Edits to a nanobody against S-adenosylmethionine tRNA ribosyltransferase

The target is a bacterial S-adenosylmethionine tRNA ribosyltransferase, or possibly one domain of it: MDGGARLEQAIGELLDLRRPGTTICPSEAARRVDPAEWRELMPAARAAAGRLAAAGQVEVTQGGVVVDVATARGPVRIRRPEG

The starting nanobody, numbered sequentially rather than by an antibody scheme: EVQLVESGGGLVQPGGSLRLSCAASGFNFRFSHMYWVRQAPGKGLEWVATILWFTGATYYVDSVKGRFTISRDNAKKSLYLQMNSLRAEDTAVYYCARADGGDGDGSYPNPRIDYRGQGTLVTVSS

The two are predicted to dock like this:
């Protein structure tokens, strides 16, 4: 499984464990895939979140507001879509 | 309002197969963990199977592993249970269920059911 697909799976695994309304950050997914080198995975983890958001499977937020991860600056959060 | 409507039950011989369906409405089915539970005559409610909302990971009570398959169709808002190699002890009313606002607390073997349908009777007898 390529690294992008593994990161998408890691995001989903983490979100399956969270209550609605709670969030994870991309670094949690990166750490789940590679605890030793997770920082190197951060651009890929953000990209994976973006692909999942484009597919309607997650929401990416800053300050509780849904954003486009491709244009957002700074840290983002990932959550189960609220509907 | 939340509605879950089960169908597909009936009388079947041991070793036979049935496929149960559940039509869901009134909640965000796509983003909810879904469950099958059952109640045998004179018994309490027993968890049977779970399917998670994101990964689609599945979990089963030991007595049905390898014989039952839970699946979902988010576009149709439908949950399914394929039951193969049925045994007399599978006789029960089967319920489609949602737990605790849709995610539960991750309690896959023992969901805290907040909604279930009226059930569909499966009778396994010669």
């Amino acid at each position: 499984m390529d690294g992008g697909a593994r990161l998408e799976q890691a995001i989903g695994e983490l979100l399956d464990l969270r209550r609605p309304g709670t969030t994870i950050c991309p670094s949690e997914a990166a750490r789940r895939v590679d605890p030793a080198e997770w920082r190197e995975l951060m651009p890929a983890a953000r990209a994976a979140a973006g692909r999942l958001a484009a597919a309607g499977q997650v929401e990416v937020t800053q300050g509780g507001v849904v954003v486009d991860v491709a244009t957002a600056r700074g840290p983002v959060r990932i959550r189960r879509p609220e509907g | 309002e939340v509605q879950l409507v089960e169908s597909g039950g009936g009388l079947v011989q041991p070793g036979g197969s049935l496929r149960l369906s559940c039509a869901a409405s009134g909640f965000n089915f796509r983003f909810s963990h879904m469950y099958w539970v059952r109640q045998a005559p004179g018994k309490g409610l027993e968890w049977v199977a779970t399917i998670l909302w994101f990964t689609g990971a599945t979990y089963y009570v030991d007595s049905v592993k390898g014989r039952f398959t839970i699946s979902r169709d988010n576009a149709k808002k439908s949950l399914y249970l394929q039951m193969n190699s049925l045994r007399a002890e599978d006789t029960a009313v089967y319920y489609c269920a949602r737990a605790d606002g849709g995610d539960g607390d991750g309690s896959y073997p023992n969901p805290r059911i907040d909604y279930r349908g009226q059930g569909t009777l499966v009778t396994v007898s010669s």

All the structures and binding effects described here are computed predictions, and none has been measured.

Round 1 makes F31M and T55N in the binder. F31, in CDR1, rests against target R80 and P81, with a backbone hydrogen bond to R80. T55, in CDR2, lies on the target helix at G12 and E13 and hydrogen bonds to D16. The edited binder is predicted to underperform the parent sequence badly, with no reliable pose. Losing the ring or the threonine hydroxyl could each be responsible.

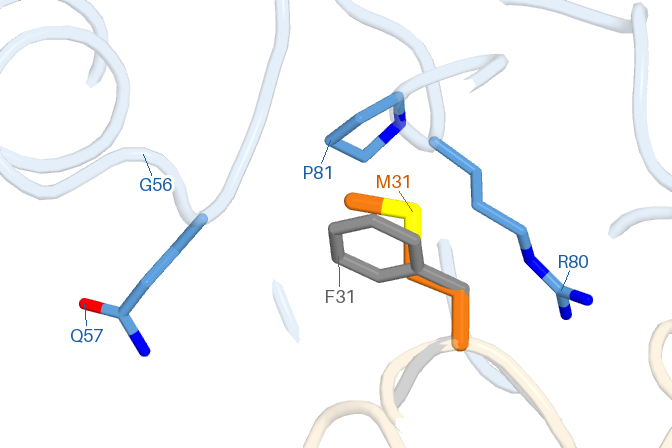
F31M overlaid on the earlier pose, with the old side chain gray, the new one orange, and target G56, Q57, R80 and P81 blue. Here and below, any dashes link polar atoms that lie close in one sampled model; the description keeps to bonds found in a majority of the models.

Round 2 tries W53Y and F54Y in CDR2. W53 contacts target L15, R80 and P81, while F54 sits among target G12, L52, Q57 and V58. The pair seems to diminish predicted affinity sharply, and the binder cannot be placed confidently. A smaller ring at 53 may cover too little, or a hydroxyl at 54 may suit its largely nonpolar surroundings poorly.

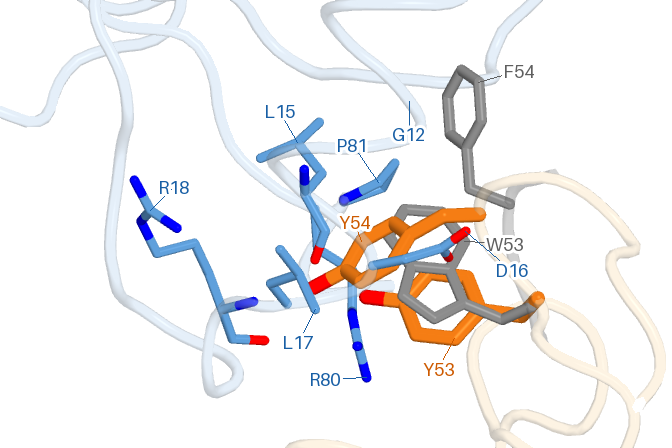
W53Y and F54Y overlaid on the earlier pose, near target G12, L15, R80 and P81.

Round 3 combines F31N and W53R, replacing both rings that lie against target R80 and P81. Carrying these, the binder is expected to attach far less firmly. No dependable pose emerges. Polar side chains plausibly pack poorly here, and target R80 could repel the new arginine.

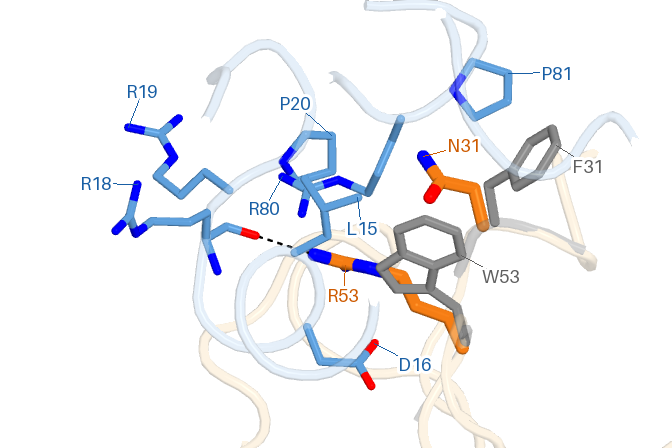
F31N and W53R with target L15, R80 and P81.

Round 4 makes G101D in CDR3, where the glycine grazes target P20. If we introduce it, the prediction is much looser binding. The pose is uncertain, so the contacts offer no explanation.

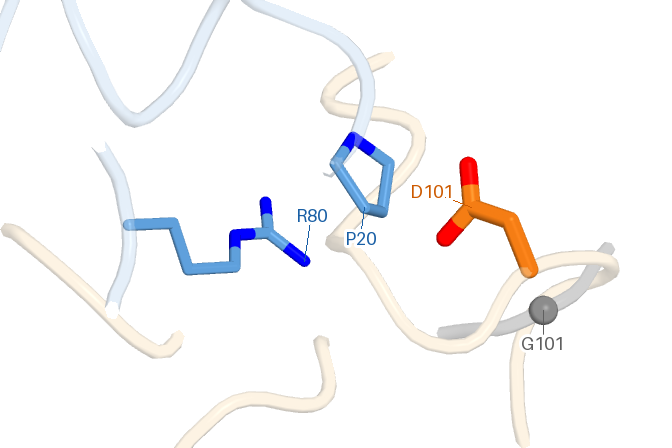
G101D overlaid on the earlier pose, beside target P20 and R80.

Round 5 tries T55Y, replacing the threonine that hydrogen bonds to target D16. This binder falls far short of the parent sequence in predicted binding, with no trustworthy placement. Tyrosine is probably too long to sit against the helix and put its hydroxyl where threonine does.

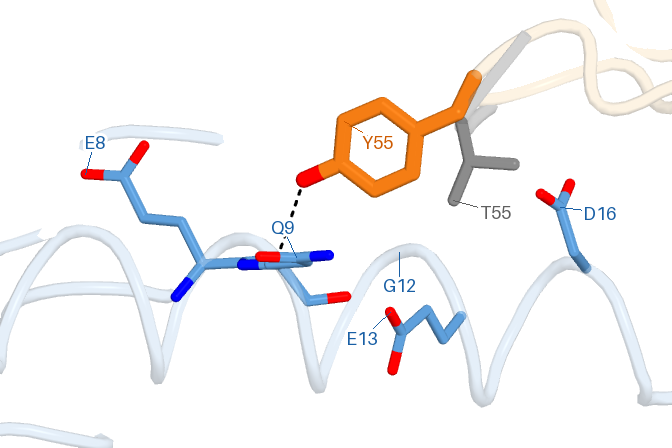
T55Y with target Q9, G12, E13 and D16.

Round 6 pairs H33F with T55L. Both old residues hydrogen bond to target D16, with H33 in CDR1 reaching its backbone. The edits seem to diminish computed affinity, and the pose is unresolved. Neither new side chain can hydrogen bond, a likely cost, although their effects cannot be separated.

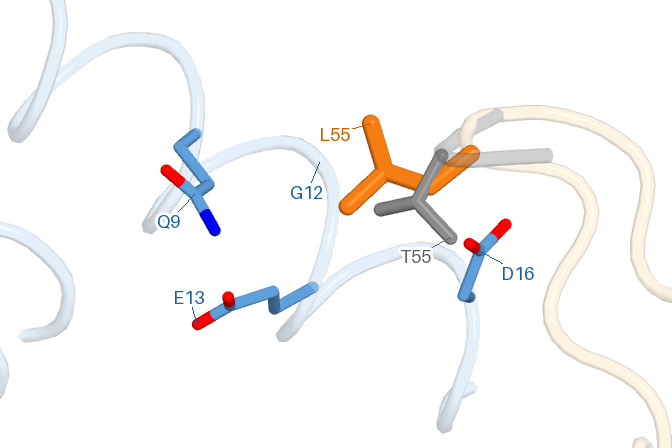
T55L with target Q9, G12, E13 and D16.

Round 7 makes D105E, at a CDR3 residue with no lasting target contact. Carrying it, the binder is predicted to attach more firmly, so it becomes the parent sequence. E105 now rests on target L17, and binder N28 meets target G83. The extra methylene probably supplies the reach to L17.

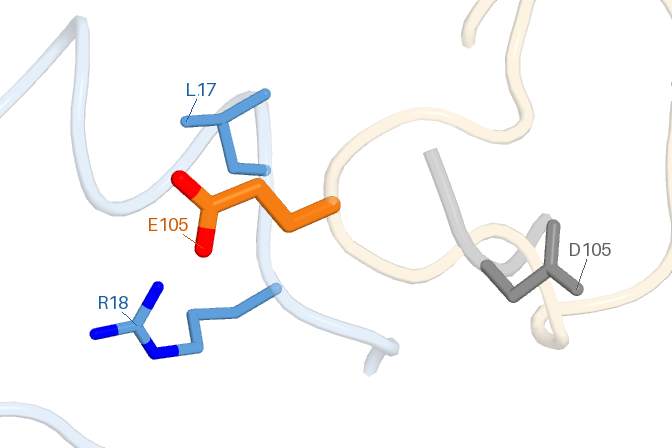
D105E near target L17 and R18, with the old binder overlaid on the new pose.

Round 8 puts G101D into this parent sequence, whose glycine brushes target R19 and P20. What we see in the model is much looser binding. There is no reliable pose from which to read a cause.

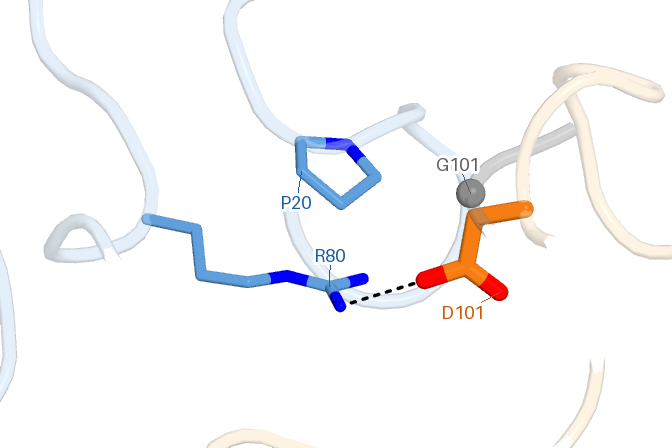
G101D with target P20 and R80.

Round 9 tries H33Y, changing the histidine that bonds to the backbone of target D16. The binder with H33Y is predicted to underperform the parent sequence by a wide margin, and its placement is uncertain. The longer ring presumably cannot reproduce histidine's hydrogen bond geometry.

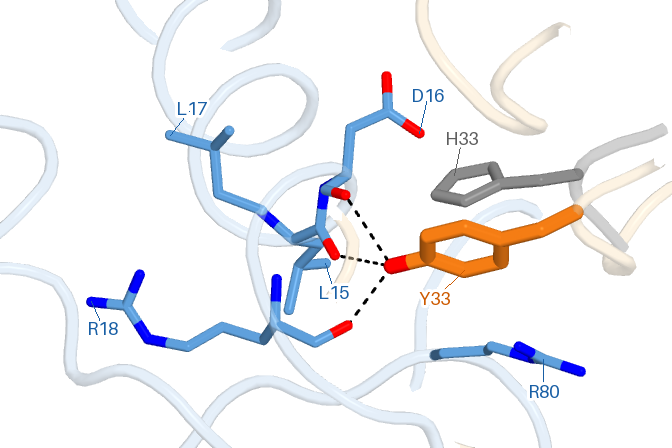
H33Y with target L15, D16, L17 and R80.

Round 10 makes P109R in CDR3, where the proline has no persistent contact with the target. P109R seems to enhance predicted affinity and is kept. The arginine makes no stable contact either, but binder D103 now hydrogen bonds to the backbone of target R19, and binder Y108 to the backbones of target D16 and L17. Removing proline's constraint may let the loop settle against the target.

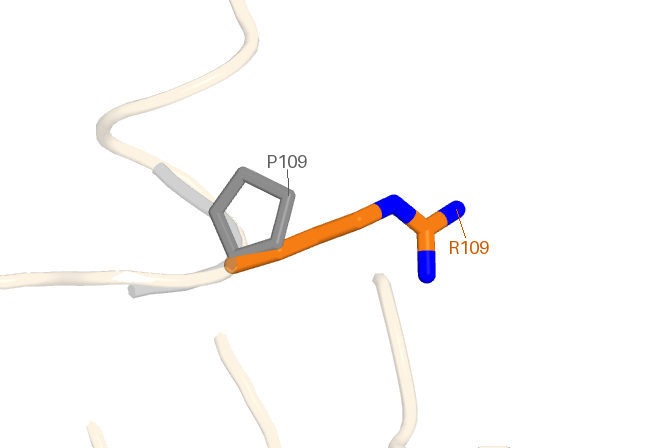
P109R, with no target residue close enough to draw.

Round 11 applies G101D with R109 in place, the glycine still skimming target R19 and P20. Carrying it, the binder is expected to attach far more firmly, and the edit joins the parent sequence. D101 lightly touches target R19, P20 and R80, so attraction to the arginines is plausible, though such light contacts hardly explain the size of the gain. Only P109R separates this from round 8, which suggests that the aspartate's value depends on how the loop is arranged.

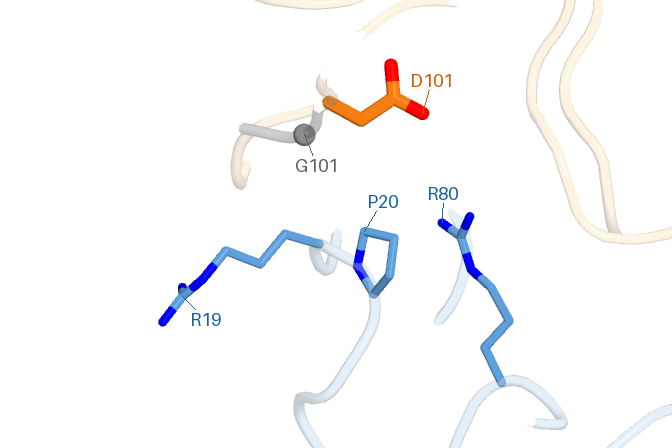
G101D with target R19, P20 and R80.

Round 12 combines L52A and Y108L. Binder L52 leans on target D16, while Y108 bonds to that residue's backbone and lies against target L17. If we introduce both, we see tighter predicted binding, and both carry forward. A52 still contacts target D16, L108 only grazes D16 and L17, and binder T55 regains contact with target G12. Less bulk may let CDR2 seat better, but neither edit can be credited alone.

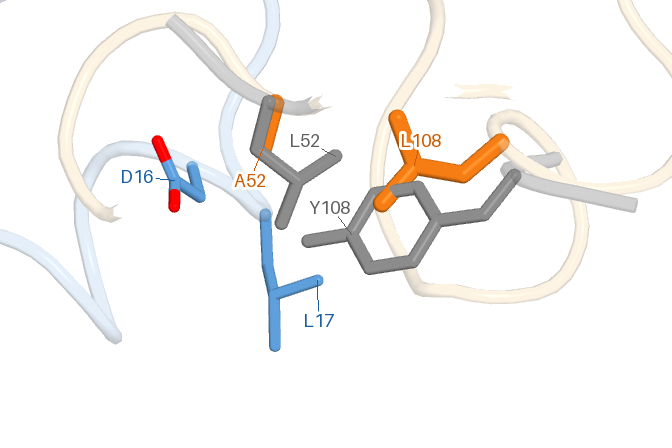
L52A and Y108L with target D16 and L17.

Round 13 makes A52G, removing the methyl group that touches target D16. This binder greatly underperforms the parent sequence in the prediction. G52 scarcely reaches D16 and binder T55 stops packing against it, although binder F54 picks up target Q57. The methyl may be the minimum needed to support this contact, and glycine may also loosen CDR2.

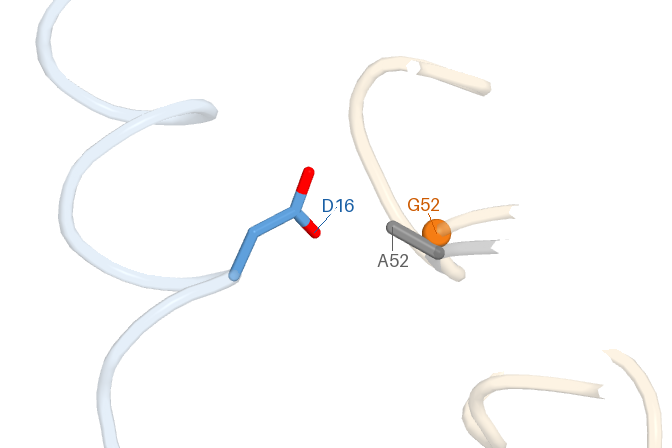
A52G with target D16.

Round 14 tries D103Y and E105Y. D103 forms a salt bridge with target R19 and bonds to its backbone, while E105 now just brushes target L17. The edits seem to diminish modelled affinity severely. Neither tyrosine holds a contact, binder G104 loses its backbone bond to target L17, and binder N28 leaves target G83, though binder D101 gains target P20. The lost salt bridge is a likely contributor, but it is not tested separately.

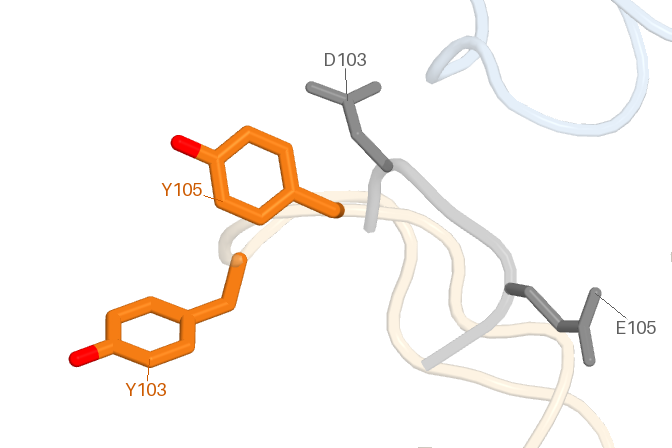
D103Y and E105Y, with the old binder overlaid on the new pose and no target residue close enough to draw.

Round 15 makes R30N in CDR1, where the arginine skims target A55, G56 and Q57. Carrying it, the binder is predicted to attach about as firmly, and the parent sequence stays. N30 has no consistent contact, so those glancing touches probably contribute little.

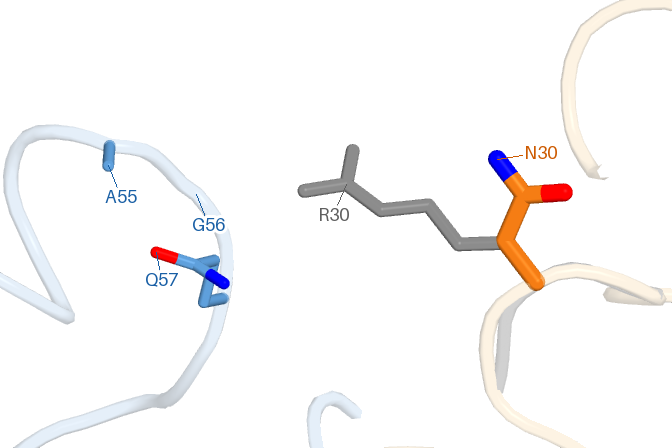
R30N with target A55, G56 and Q57.

Round 16 pairs H33S with D101S. H33 bonds to the backbone of target D16, and in this parent sequence D101 forms a salt bridge with target R80. With both serines, we see much looser computed binding. S33 only grazes target R80 and S101 target R19, while binder F54 adds target Q57. Serine appears too short to replace the histidine and lacks the aspartate's charge.

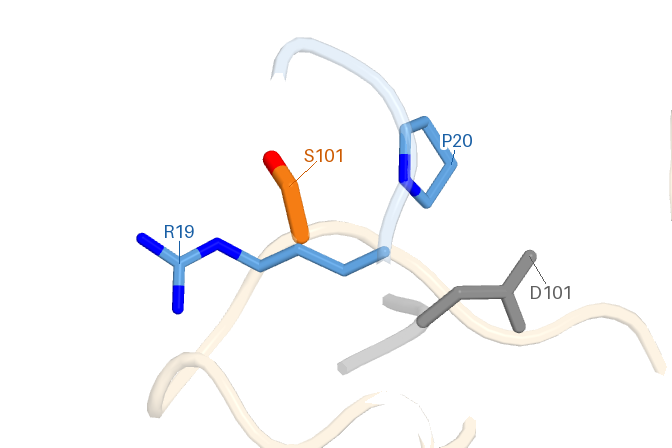
D101S near target R19 and P20, with the old binder overlaid on the new pose.

Round 17 tries N28S in CDR1, where the asparagine touches target G83 and bonds to its backbone. The binder with N28S roughly matches the parent sequence in predicted binding and is not kept. S28 brushes target E82 and G83, and binder R30 gains a hydrogen bond to the backbone of target G56. Either that compensates, or the original bond matters little.

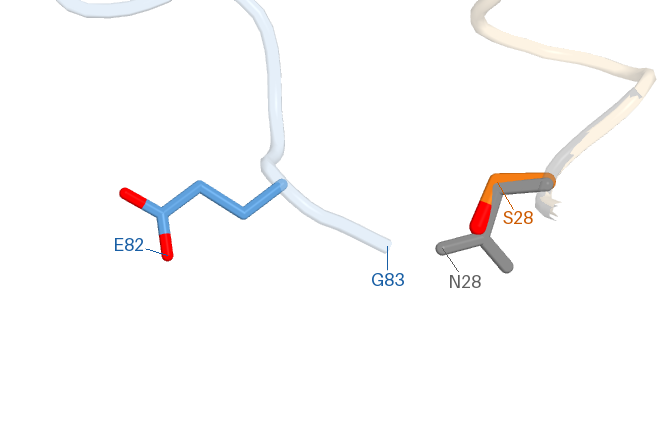
N28S with target E82 and G83.

Round 18 makes D101G, reverting the aspartate paired with target R80. D101G seems to diminish predicted affinity. The glycine keeps no regular contact, which supports a contribution from the salt bridge in this background.

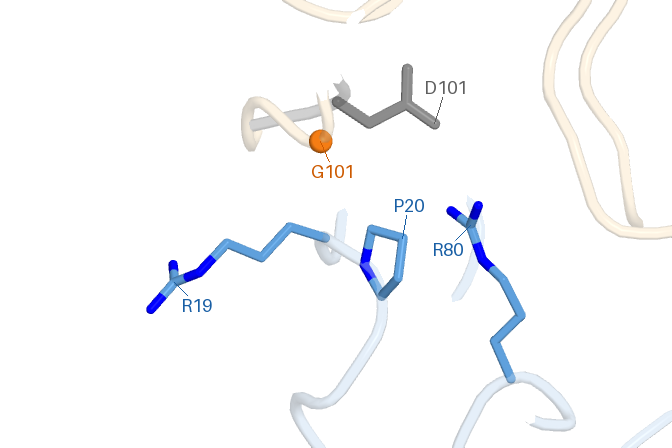
D101G with target R19, P20 and R80.

Round 19 tries T55E, where the threonine sits against target G12, E13 and D16 and hydrogen bonds to D16. Carrying it, the binder is expected to attach far less firmly, and no convincing pose remains. Glutamate is longer and probably repelled by target E13 and D16.

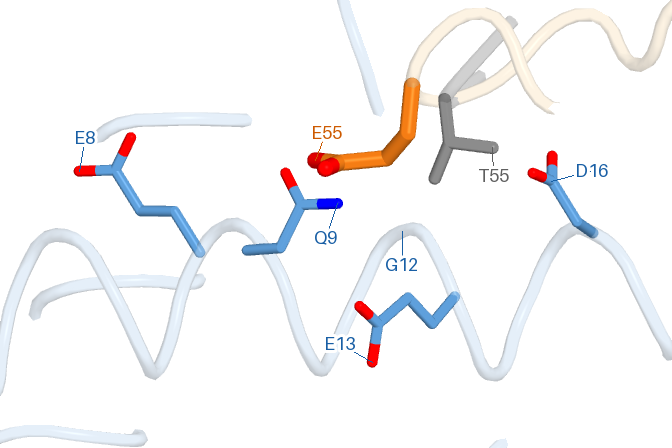
T55E overlaid on the earlier pose, near target G12, E13 and D16.

The best design overall carries L52A, G101D, D105E, Y108L and P109R, has a confidently modelled interface, and is predicted to bind far better than the start: EVQLVESGGGLVQPGGSLRLSCAASGFNFRFSHMYWVRQAPGKGLEWVATIAWFTGATYYVDSVKGRFTISRDNAKKSLYLQMNSLRAEDTAVYYCARADDGDGEGSLRNPRIDYRGQGTLVTVSS

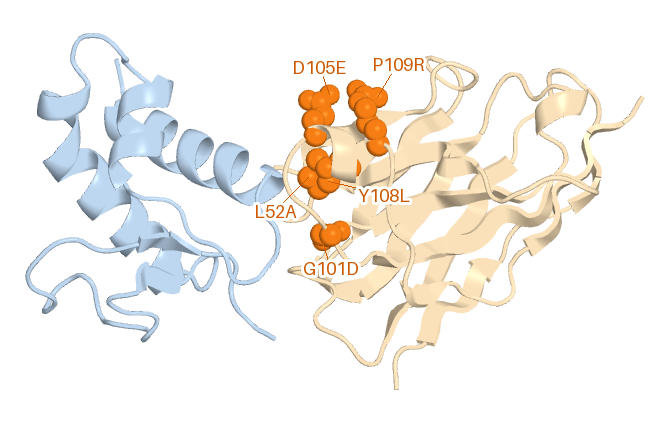
The final complex, with the target pale blue, the binder pale orange, and side chains that differ from the start as orange spheres.

Against this target, the predictions favor aromatic binder residues F31 and W53 over target R80 and P81, and F54 against target G12, L52 and V58, although these rings are only edited in pairs. Around target D16 they favor a close fit, with histidine at binder position 33, threonine at 55, and a small side chain at 52 (alanine, tested alongside L108). In CDR3 they favor aspartates at 101 and 103 facing target R80 and R19, with the G104 backbone bonded to target L17. Glutamate at binder position 105 and arginine at 109 also help, and D101 is favored only once R109 is present. Binder positions 28 and 30 look more tolerant.

The predictions argue against bulky or acidic replacements at binder position 55, larger rings at 33, glycine at 52, more polar substitutes for the aromatic residues, and removing the CDR3 aspartates once they pair with the target's arginines.